How does an antibody grip a patch made mostly of loops, whose acidic side chains and exposed backbone are already comfortable in water? Every polar group it buries needs a new partner. That is the problem posed by this site on a putative CoA-binding protein from Actinomycetota.

Target sequence: MDIAQIVRDTKTIAVVGASANPARPSNEVYRYLRATGDYTLYPVNPTITELDGDQAYASLADLPVVPDLVDVFRRTEELPGVLAEVLALPTRPKTLWLQEGLIDEAVAAEARAAGMSVVMDRCLKVEHARLR

Starting antibody Fv: VH: QVQLQQSDAELVKPGASVKISCKASGYTFTNYVIHWVKQKPEQGLEWIGYIRARSGDTKYNEKFKGKATLTADKSSSTAYMQLNSLTSEDSAVYFCKMTGKRYWGQGTTLTVSS VL: DIVMTQSQKFMSTSLGNRVSVTCKASQNIYGEVAWFQQKPGQSPKTLIYSASRRNSGVPDRFTGSGSGTDFTLTINNVQSEDLAEYFCQQSQDITKTFGGGTKLEIK

In silico complex, binder last:
């Protein structure tokens, strides 16, 4: 798994657990990624209808496309449910990205067995910035 | 061209129900959320609720629970708002509005008169 | 509900001037505010979203600013077609609320 290659090759990102609260890491990362201009972003959070002018979606199933990368800002106990949503998509995303503090070896093993790249406990903003 | 075409003005009696339509064209209807907004001349704009066109999931302003019912028909790309138990307080212009593309329908004037 | 207050109901100006329409939220809404223009007899039109982002096709003389609780729509070089009512709306809460509106008159 090559993080640099993932960051360069990704075009579409679903941000699961997106938030309008700037104190949340998901907001900071969302706004950073949007500012790069490198990605099409899909905020996923059933409690909002939009974020930073982008339409928010209640679930991964509601997305108009299967995203290249699923960037996860959920609680650790919710990760199996997020993986179930990912695996229920018509095709599989290329990457499951679990943000800082999110480690679940069982979820990672299952996603990899389904043919996905998995990154755990890393910030997509930080990894993107390191390549610049 | 994105367009939200609403049904014609309605004149109805107190106690009746009315169903206002909002037909979408120029985009994939199921990808977006449709909001409904009430405008009275003296009282400005009030948000009624939304419907997610794909799932049919709805959320209502507490003030409109029991008054408004939102539905969507995917096959006709049309959202509907039914207003029940009409009173003169329901006389207003009603708009549908999509999230994401930020377009508004042209409005539907409802007049409730005995 | 989050109350959005537009303290000025009417404003008058001359062609070419700058005007500022203000909006205050009853609690922190970060940058989750939109501005709408409603010309007489027409439906509202989105000018600004996310506090400062111009919607497609909106002239750059319209600018939005502010964060937290205090927000401003500024119209530079006011034109005759800017005769309208201007509303703010918060989208921070699931229950959306609007300001009471500000009618702009041009002398």
């Amino acid at each position: 798994m090559d993080i640099a290659q993932i960051v360069r090759d990704t075009k579409t990102i679903a941000v699961v657990g997106a938030s309008a609260n700037p104190a949340r890491p998901s907001n900071e990362v969302y706004r950073y990624l949007r500012a790069t201009g490198d990605y099409t972003l899909y905020p996923v959070n059933p409690t909002i209808t939009e974020l930073d002018g982008d339409q928010a979606y209640a679930s991964l199933a509601d997305l108009p496309v299967v995203p290249d990368l699923v960037d996860v800002f959920r609680r650790t106990e919710e990760l199996p449910g997020v993986l179930a949503e990912v695996l229920a998509l018509p095709t599989r995303p290329k990457t499951l990205w679990l943000q800082e503090g999110l480690i679940d070896e069982a979820v990672a093993a299952e996603a990899r067995a389904a043919g996905m790249s998995v990154v755990m406990d890393r910030c997509l903003k930080v990894e993107h910035a390191r390549l610049r | 061209q994105v367009q939200l075409q609403q049904s014609d003005a309605e004149l109805v009696k107190p106690g009746a129900s009315v169903k206002i339509s909002c037909k979408a064209s120029g985009y994939t209807f199921t990808n977006y959320v449709i909001h409904w907004v009430k405008q009275k001349p003296e009282q400005g704009l009030e948000w009624i609720g939304y419907i997610r066109a794909r799932s049919g999931d709805t959320k209502y302003n507490e003030k409109f629970k029991g008054k408004a019912t939102l539905t969507a028909d995917k096959s006709s790309s049309t959202a509907y708002m039914q207003l029940n138990s009409l009173t003169s307080e329901d006389s207003a212009v009603y708009f549908c509005k999509m999230t994401g593309k930020r377009y508004w329908g042209q409005g539907t004037t409802l007049t409730v008169s005995s | 509900d989050i109350v959005m207050t537009q303290s000025q109901k009417f404003m008058s100006t001359s062609l070419g001037n700058r005007v500022s329409v203000t909006c205050k939220a009853s609690q922190n809404i970060y940058g989750e505010v939109a501005w709408f223009q409603q010309k007489p007899g027409q439906s509202p039109k989105t000018l600004i979203y996310s506090a400062s982002r111009r919607n497609s096709g909106v002239p750059d003389r319209f600018t939005g600013s502010g964060s937290g609780t205090d927000f401003t729509l500024t119209i530079n070089n006011v034109q005759s077609e800017d005769l309208a009512e201007y509303f703010c709306q918060q989208s921070q809460d699931i229950t959306k609320t609007f300001g009471g509106g500000t009618k702009l008159e041009i002398k």

The prefixes H: and L: mark the binder's heavy and light chains, and unprefixed residues belong to the target. Numbering is sequential along each chain. All structures and binding outcomes here are computer predictions, not measurements.

## Mutant 1: both chains

The starting design has no reliable docking position from which to read contacts. Will changing H:His35 to Leu, H:Tyr50 to Phe, H:Arg52 to Ala and L:Ile94 to Asn make it bind worse?

Yes, predicted binding is worse. The placement stays uncertain, and no single edit can be blamed.

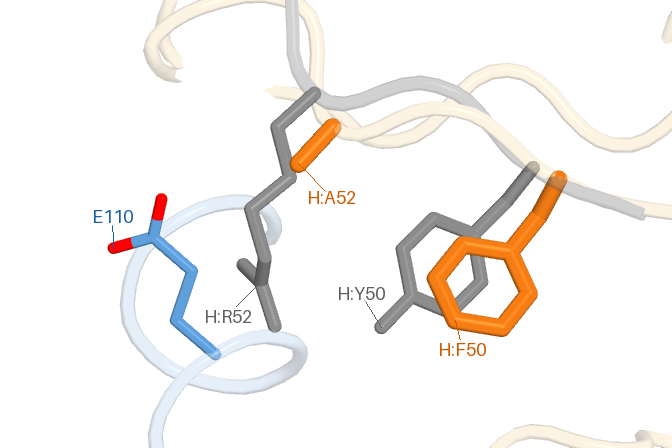
H:Arg52 to Ala and H:Tyr50 to Phe near Glu110, with the old binder laid onto the new pose (old side chains gray, new orange, target blue). Throughout, dashed lines are the polar contacts of just the one model drawn; the text counts only contacts that most of the models share.

## Mutant 2: L:Lys96

Does L:Lys96 to Arg, which keeps a positive charge in CDR-L3, hurt or help the starting design?

It hurts predicted binding. With neither version convincingly docked, contacts cannot explain why.

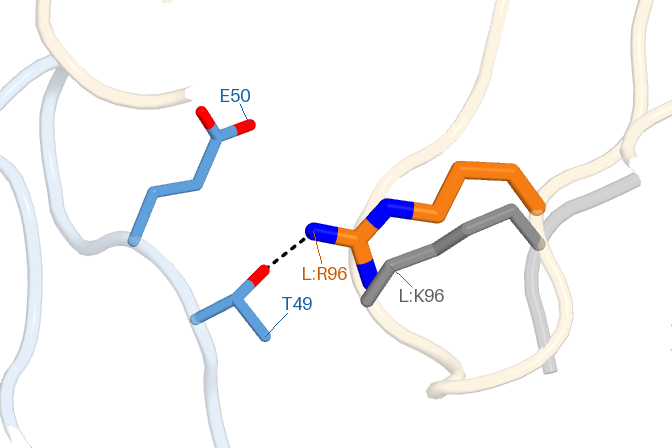
L:Lys96 to Arg, with Thr49 and Glu50.

## Mutant 3: H:Arg52

Is the opposite swap in CDR-H2, H:Arg52 to Lys, tolerated without loss of affinity?

No, computed affinity falls. The pose remains unresolved, but charge alone seems not to replace this arginine.

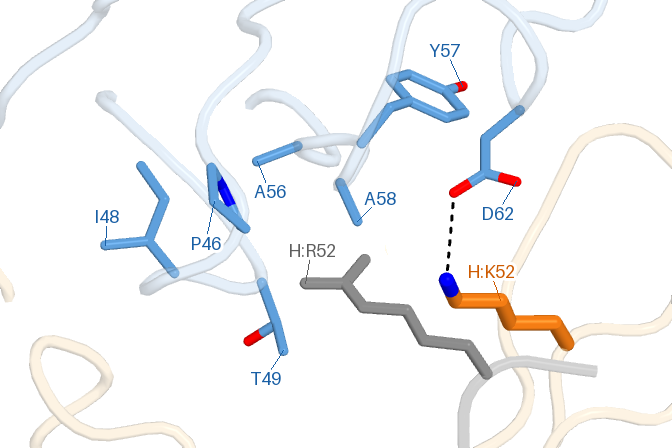
H:Arg52 to Lys, with target residues including Ile48, Ala56 and Asp62.

## Mutant 4: H:His35

H:His35 to Met trades a polar ring in CDR-H1 for a flexible, nonpolar chain. Could you say whether the binder attaches better?

No, it is predicted to attach less well. No dependable contacts emerge, and the start remains the best design so far.

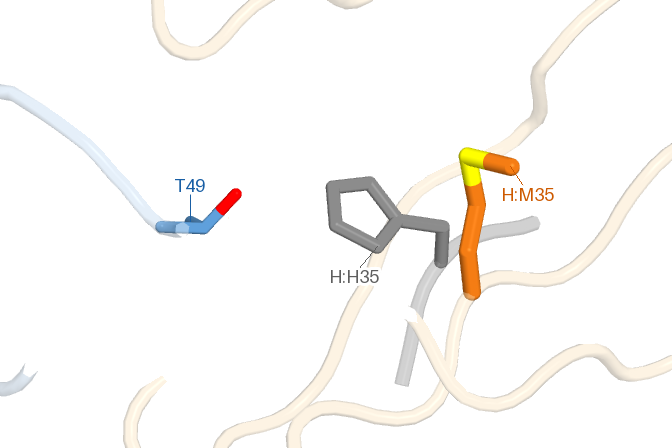
H:His35 to Met, with Thr49.

## Mutant 5: L:Ser91

L:Ser91 to Thr adds a methyl group in CDR-L3. Does binding get worse or better?

Better, the model predicts, and the edit is kept. A credible pose appears, with L:Thr91 resting against Glu50. The branched side chain may fill a small gap or steady its loop.

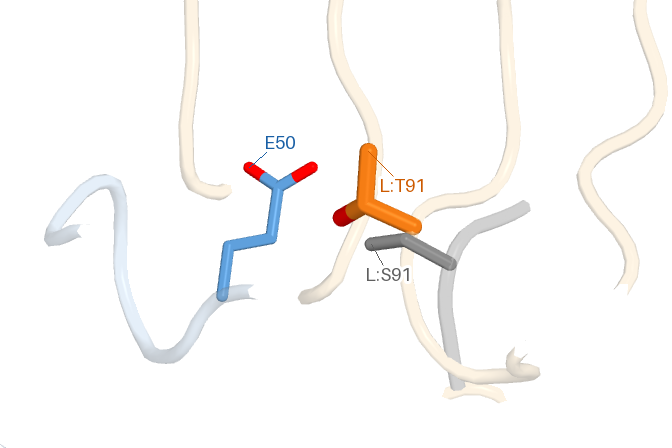
L:Ser91 to Thr, with Glu50.

## Mutant 6: L:Tyr49

In the best design so far, the framework residue L:Tyr49 lies against Gly53. Is it true that L:Tyr49 to Asp weakens binding?

True, predicted binding becomes far weaker, and the pose turns uncertain. A ring can lie flat on glycine's exposed backbone, whereas aspartate probably gives up that fit and repels nearby Asp52.

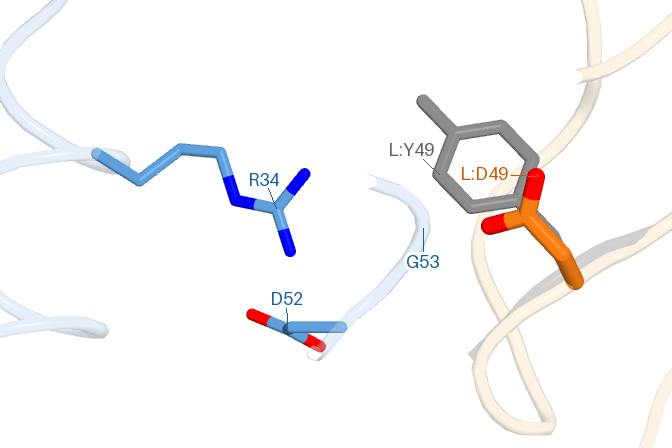
L:Tyr49 to Asp, laid onto the earlier pose, with Arg34, Asp52 and Gly53.

## Mutant 7: H:Arg102

H:Arg102 in CDR-H3 hydrogen-bonds to the backbone of Gly53. Is H:Arg102 to Val going to make binding worse?

Yes, far worse in the model, which can no longer place the binder reliably. Valine's side chain offers neither a hydrogen bond nor a positive charge, and either loss could matter.

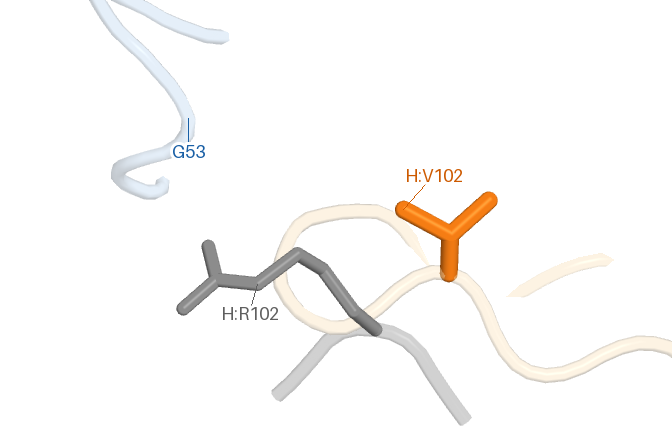
H:Arg102 to Val, with Gly53.

## Mutant 8: H:Val33

H:Val33 hydrogen-bonds to Gln55 through its own backbone. Would you say H:Val33 to Asp hurts or helps?

It helps predicted binding greatly and is carried forward. Aspartate keeps the backbone bond, adds a side-chain bond and packs against Gln55, plausibly suiting that polar amide better.

Elsewhere, H:Arg52 leaves Ile48 and Ala58 for a salt bridge with Asp62, H:Arg54 shifts from Asp62 to Pro64, and L:Ile94 reaches Thr49.

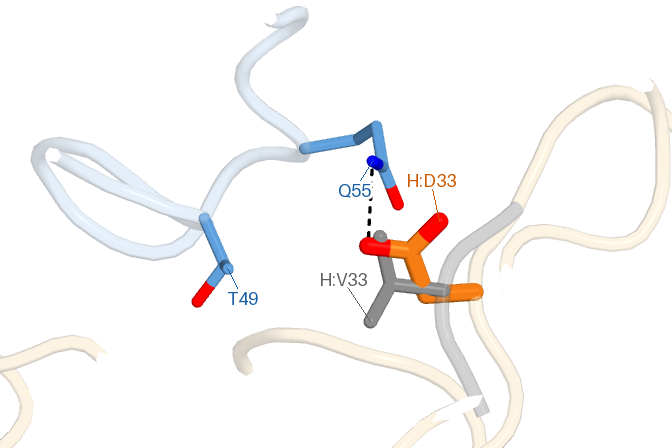
H:Val33 to Asp, with Thr49 and Gln55.

## Mutant 9: across the interface

H:Asn31 contacts Tyr57 and Pro64, while L:Glu32 meets Ala20, Leu51 and Asp52. L:Ser50 bonds to Asp52, and L:Ile94 covers Thr47, Ile48 and Thr49. Are H:Asn31 to Tyr, L:Glu32 to Asp, L:Ser50 to Phe and L:Ile94 to Ser tolerated together?

No, much of the predicted affinity is lost, along with a trustworthy pose. The rings may crowd the interface while the shorter side chains leave gaps, but their effects cannot be separated.

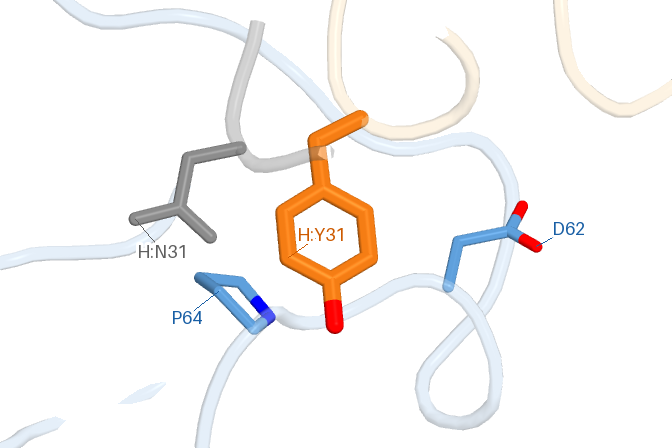
H:Asn31 to Tyr, with Asp62 and Pro64.

## Mutant 10: L:Thr91

L:Thr91 sits against the acidic Glu50. After L:Thr91 to Arg, does the binder attach better?

No, it is expected to attach far less well. Arginine keeps the packing and forms a salt bridge with Glu50, but H:Arg54 loses Pro64 and L:Glu32 loses its bond to the Asp52 backbone. Its bulk probably unsettles a fit that suits threonine.

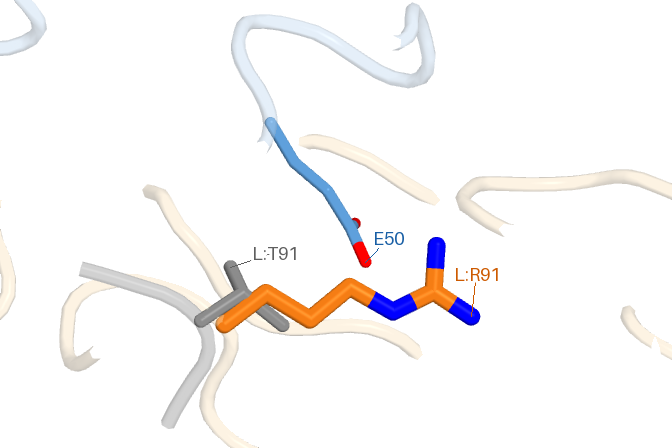
L:Thr91 to Arg, with Glu50.

## Mutant 11: L:Asp93

L:Asp93 has no lasting contact with the target. Can you tell whether L:Asp93 to Gly makes binding worse or better?

Most likely neither: the prediction barely moves, and the edit is not kept. Glycine only grazes Thr47 and Thr49, so little seems gained or lost.

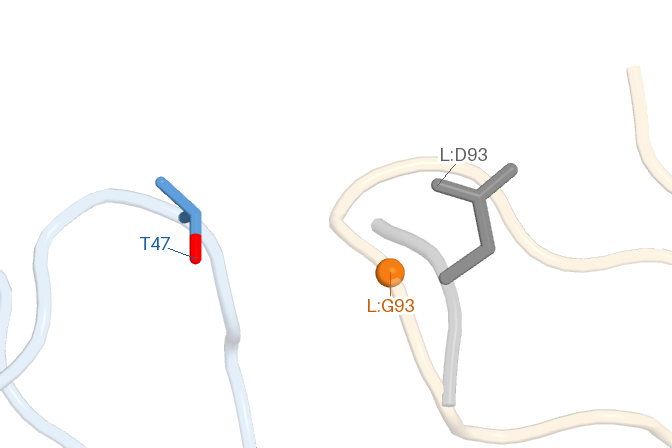
L:Asp93 to Gly, with Thr47.

## Mutant 12: several loops

H:Arg52 bonds to Ala56 and Asp62, and H:Gly100 brushes Glu50 and Gly53. L:Ser50 bonds to Asp52, and L:Lys96 to Thr49. True or false: H:Arg52 to Ala, H:Gly100 to Ser, L:Ser50 to Asn and L:Lys96 to Asp together weaken binding?

True, modelled binding is far weaker, with no clear docking position. Removing positive charges and adding a negative one against an acidic surface is a likely cause, though no edit is isolated.

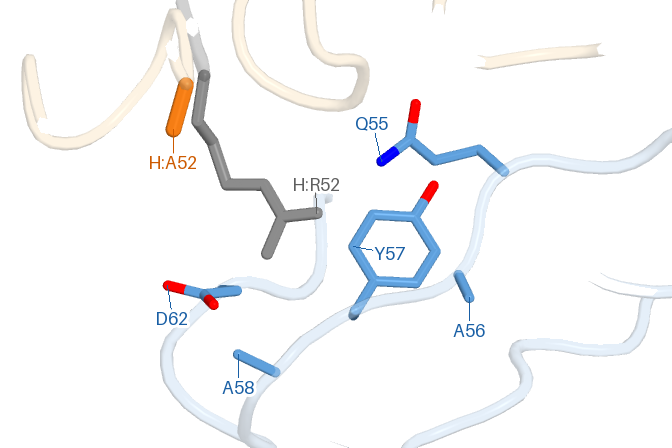
H:Arg52 to Ala, laid onto the earlier pose, with Gln55 through Ala58 and Asp62.

## Mutant 13: L:Ile94

L:Ile94 lies across Thr47, Ile48 and Thr49. Will L:Ile94 to Leu make binding worse?

Yes, computed binding is worse. Leucine keeps Thr47 and Ile48 but misses Thr49, while H:Arg52 trades its Asp62 salt bridge for the Ile48 backbone and H:Arg54 meets Asp62. Isoleucine's branching apparently fits better in this setting.

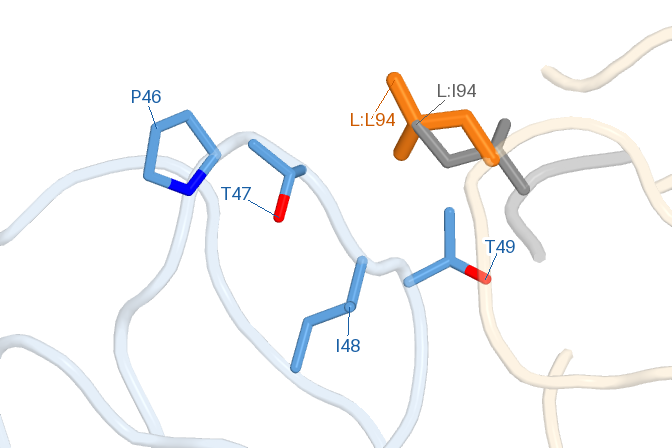
L:Ile94 to Leu, with Pro46 through Thr49.

## Mutant 14: L:Lys96 revisited

L:Lys96 now hydrogen-bonds to Thr49. Does L:Lys96 to Arg hurt or help here?

It again hurts predicted binding, despite keeping that bond and adding a salt bridge with Glu50. H:Thr99 also gains a bond to Gln55, but H:Asp57 comes close to Asp62. That repulsion may contribute, although losses in both backgrounds suggest that arginine itself fits less well.

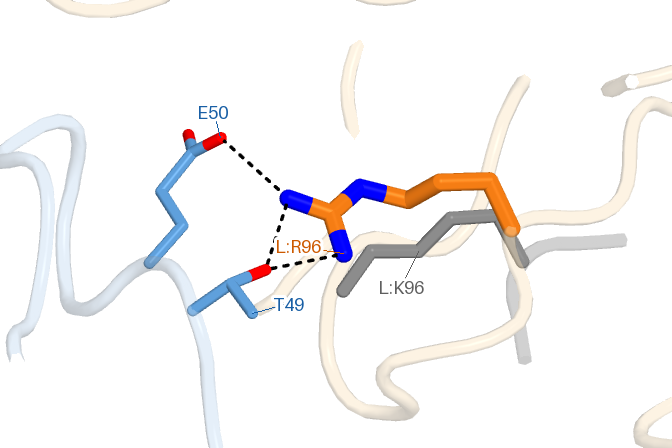
L:Lys96 to Arg, with Thr49 and Glu50.

## Mutant 15: CDR-H2 and CDR-L3

H:Arg54 leans on Pro64 and L:Ile94 on Thr47 through Thr49, while H:Ser55 and L:Asp93 lack steady partners. Are H:Arg54 to Lys, H:Ser55 to Arg, L:Asp93 to Gly and L:Ile94 to Leu tolerated together?

Yes, predicted affinity even improves, and all four are kept. H:Lys54 bonds to the backbones of Ala61 and Leu63 and rests on Asp62, which forms a salt bridge with H:Arg55. L:Gly93 bonds backbone to backbone with Thr49, and L:Leu94 covers Thr47 and Ile48.

H:Arg52 moves from Ala56 and Asp62 to Ile48, H:Lys101 settles against Gly53, L:Lys96 settles against Thr49, and L:Glu32 loses its Asp52 bond. Neither light-chain edit helps alone, so the gain may come from the heavy-chain pair or from the combination.

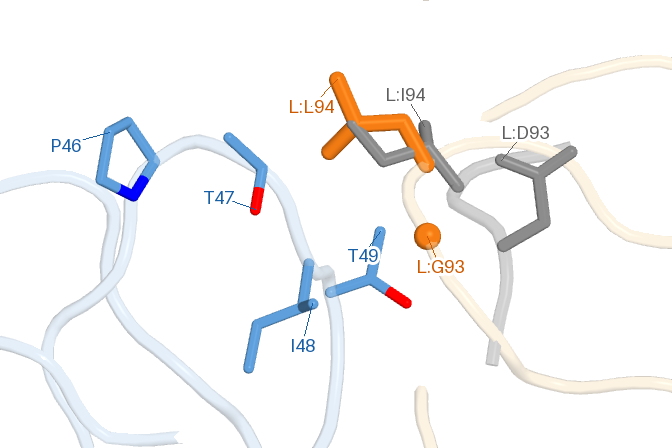
L:Ile94 to Leu and L:Asp93 to Gly, with Pro46 through Thr49.

## Mutant 16: H:Arg52 revisited

H:Arg52 now hydrogen-bonds to the Ile48 backbone. Could you say whether the binder attaches better after H:Arg52 to Val?

No, it attaches less well in the model. Valine finds no stable partner and H:Lys101 loses hold of Gly53, although H:Arg55 gains packing against Asp62. Since lysine also falls short, arginine's reach and broad hydrogen-bonding tip probably matter.

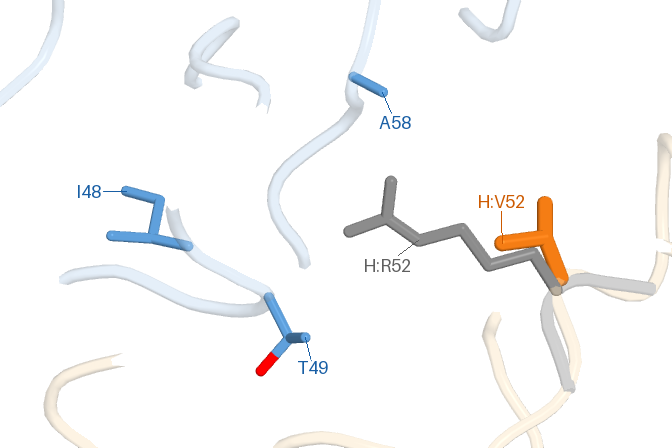
H:Arg52 to Val, with Ile48, Thr49 and Ala58.

## Mutant 17: H:Tyr32

H:Tyr32 presses against Gln55. True or false: H:Tyr32 to Asp makes a weaker binder?

True, it is predicted to be far weaker. Aspartate scarcely reaches Gln55, and the backbone bonds from H:Lys101 to Gly53 and L:Gly93 to Thr49 disappear. New contacts from H:Thr99 to Glu50 and Gln55, and from H:Gly100 to Glu50, do not compensate. The ring probably helps seat the wider interface.

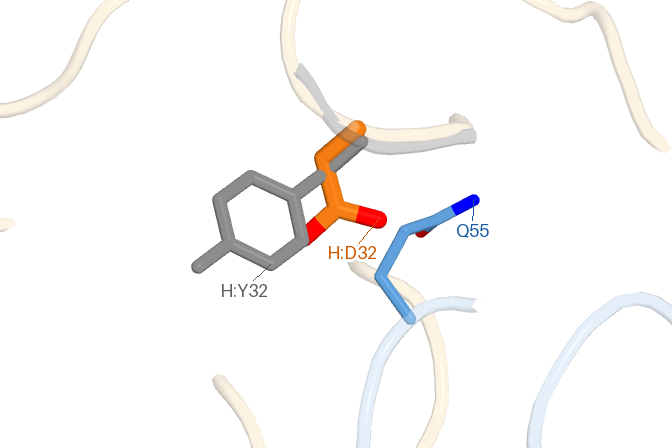
H:Tyr32 to Asp, with Gln55.

## What the target wants

Mutant 15 is the best design overall, with a confidently modelled interface and far better predicted binding than the start. It carries its own four edits plus L:Ser91 to Thr and H:Val33 to Asp.

Final sequences: VH: QVQLQQSDAELVKPGASVKISCKASGYTFTNYDIHWVKQKPEQGLEWIGYIRAKRGDTKYNEKFKGKATLTADKSSSTAYMQLNSLTSEDSAVYFCKMTGKRYWGQGTTLTVSS VL: DIVMTQSQKFMSTSLGNRVSVTCKASQNIYGEVAWFQQKPGQSPKTLIYSASRRNSGVPDRFTGSGSGTDFTLTINNVQSEDLAEYFCQQTQGLTKTFGGGTKLEIK

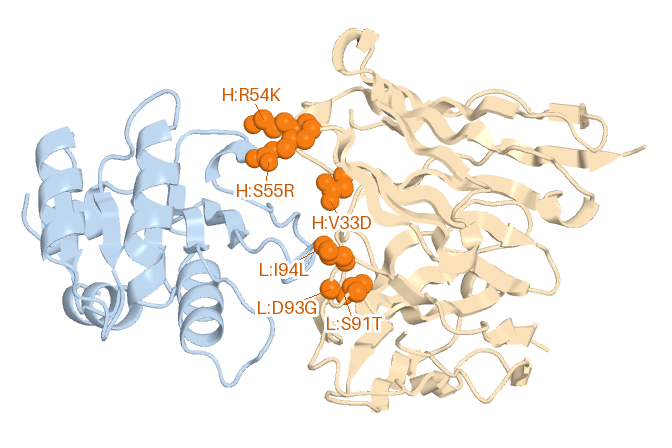
The whole final complex, with the target pale blue, the binder pale orange and side chains that differ from the start as orange spheres.

The predictions favor a close fit along the target loop from Thr47 to Gln55. Gln55 suits both the ring of H:Tyr32 and a short hydrogen-bond acceptor, H:Asp33. Gly53 suits the aromatic L:Tyr49, Glu50 the compact L:Thr91, and Thr49 the slender donor L:Lys96. Thr47 and Ile48 take a branched nonpolar partner, with L:Leu94 favored only alongside its companion edits.

Long basic side chains are favored where they reach backbone or an accessible acid: H:Arg52 at Ile48 and, as part of a combination, H:Lys54 and H:Arg55 around Asp62. H:Arg102 also appears worth keeping, although its Gly53 bond is not among the final contacts.

The predictions disfavor replacing H:Tyr32 or L:Tyr49 with aspartate, shortening H:Arg52 or H:Arg102, and putting arginine in place of L:Thr91 or L:Lys96. Both of those arginines gain a salt bridge to Glu50 yet lower computed binding, so a new charge pair has to be judged by what happens to the rest of the interface.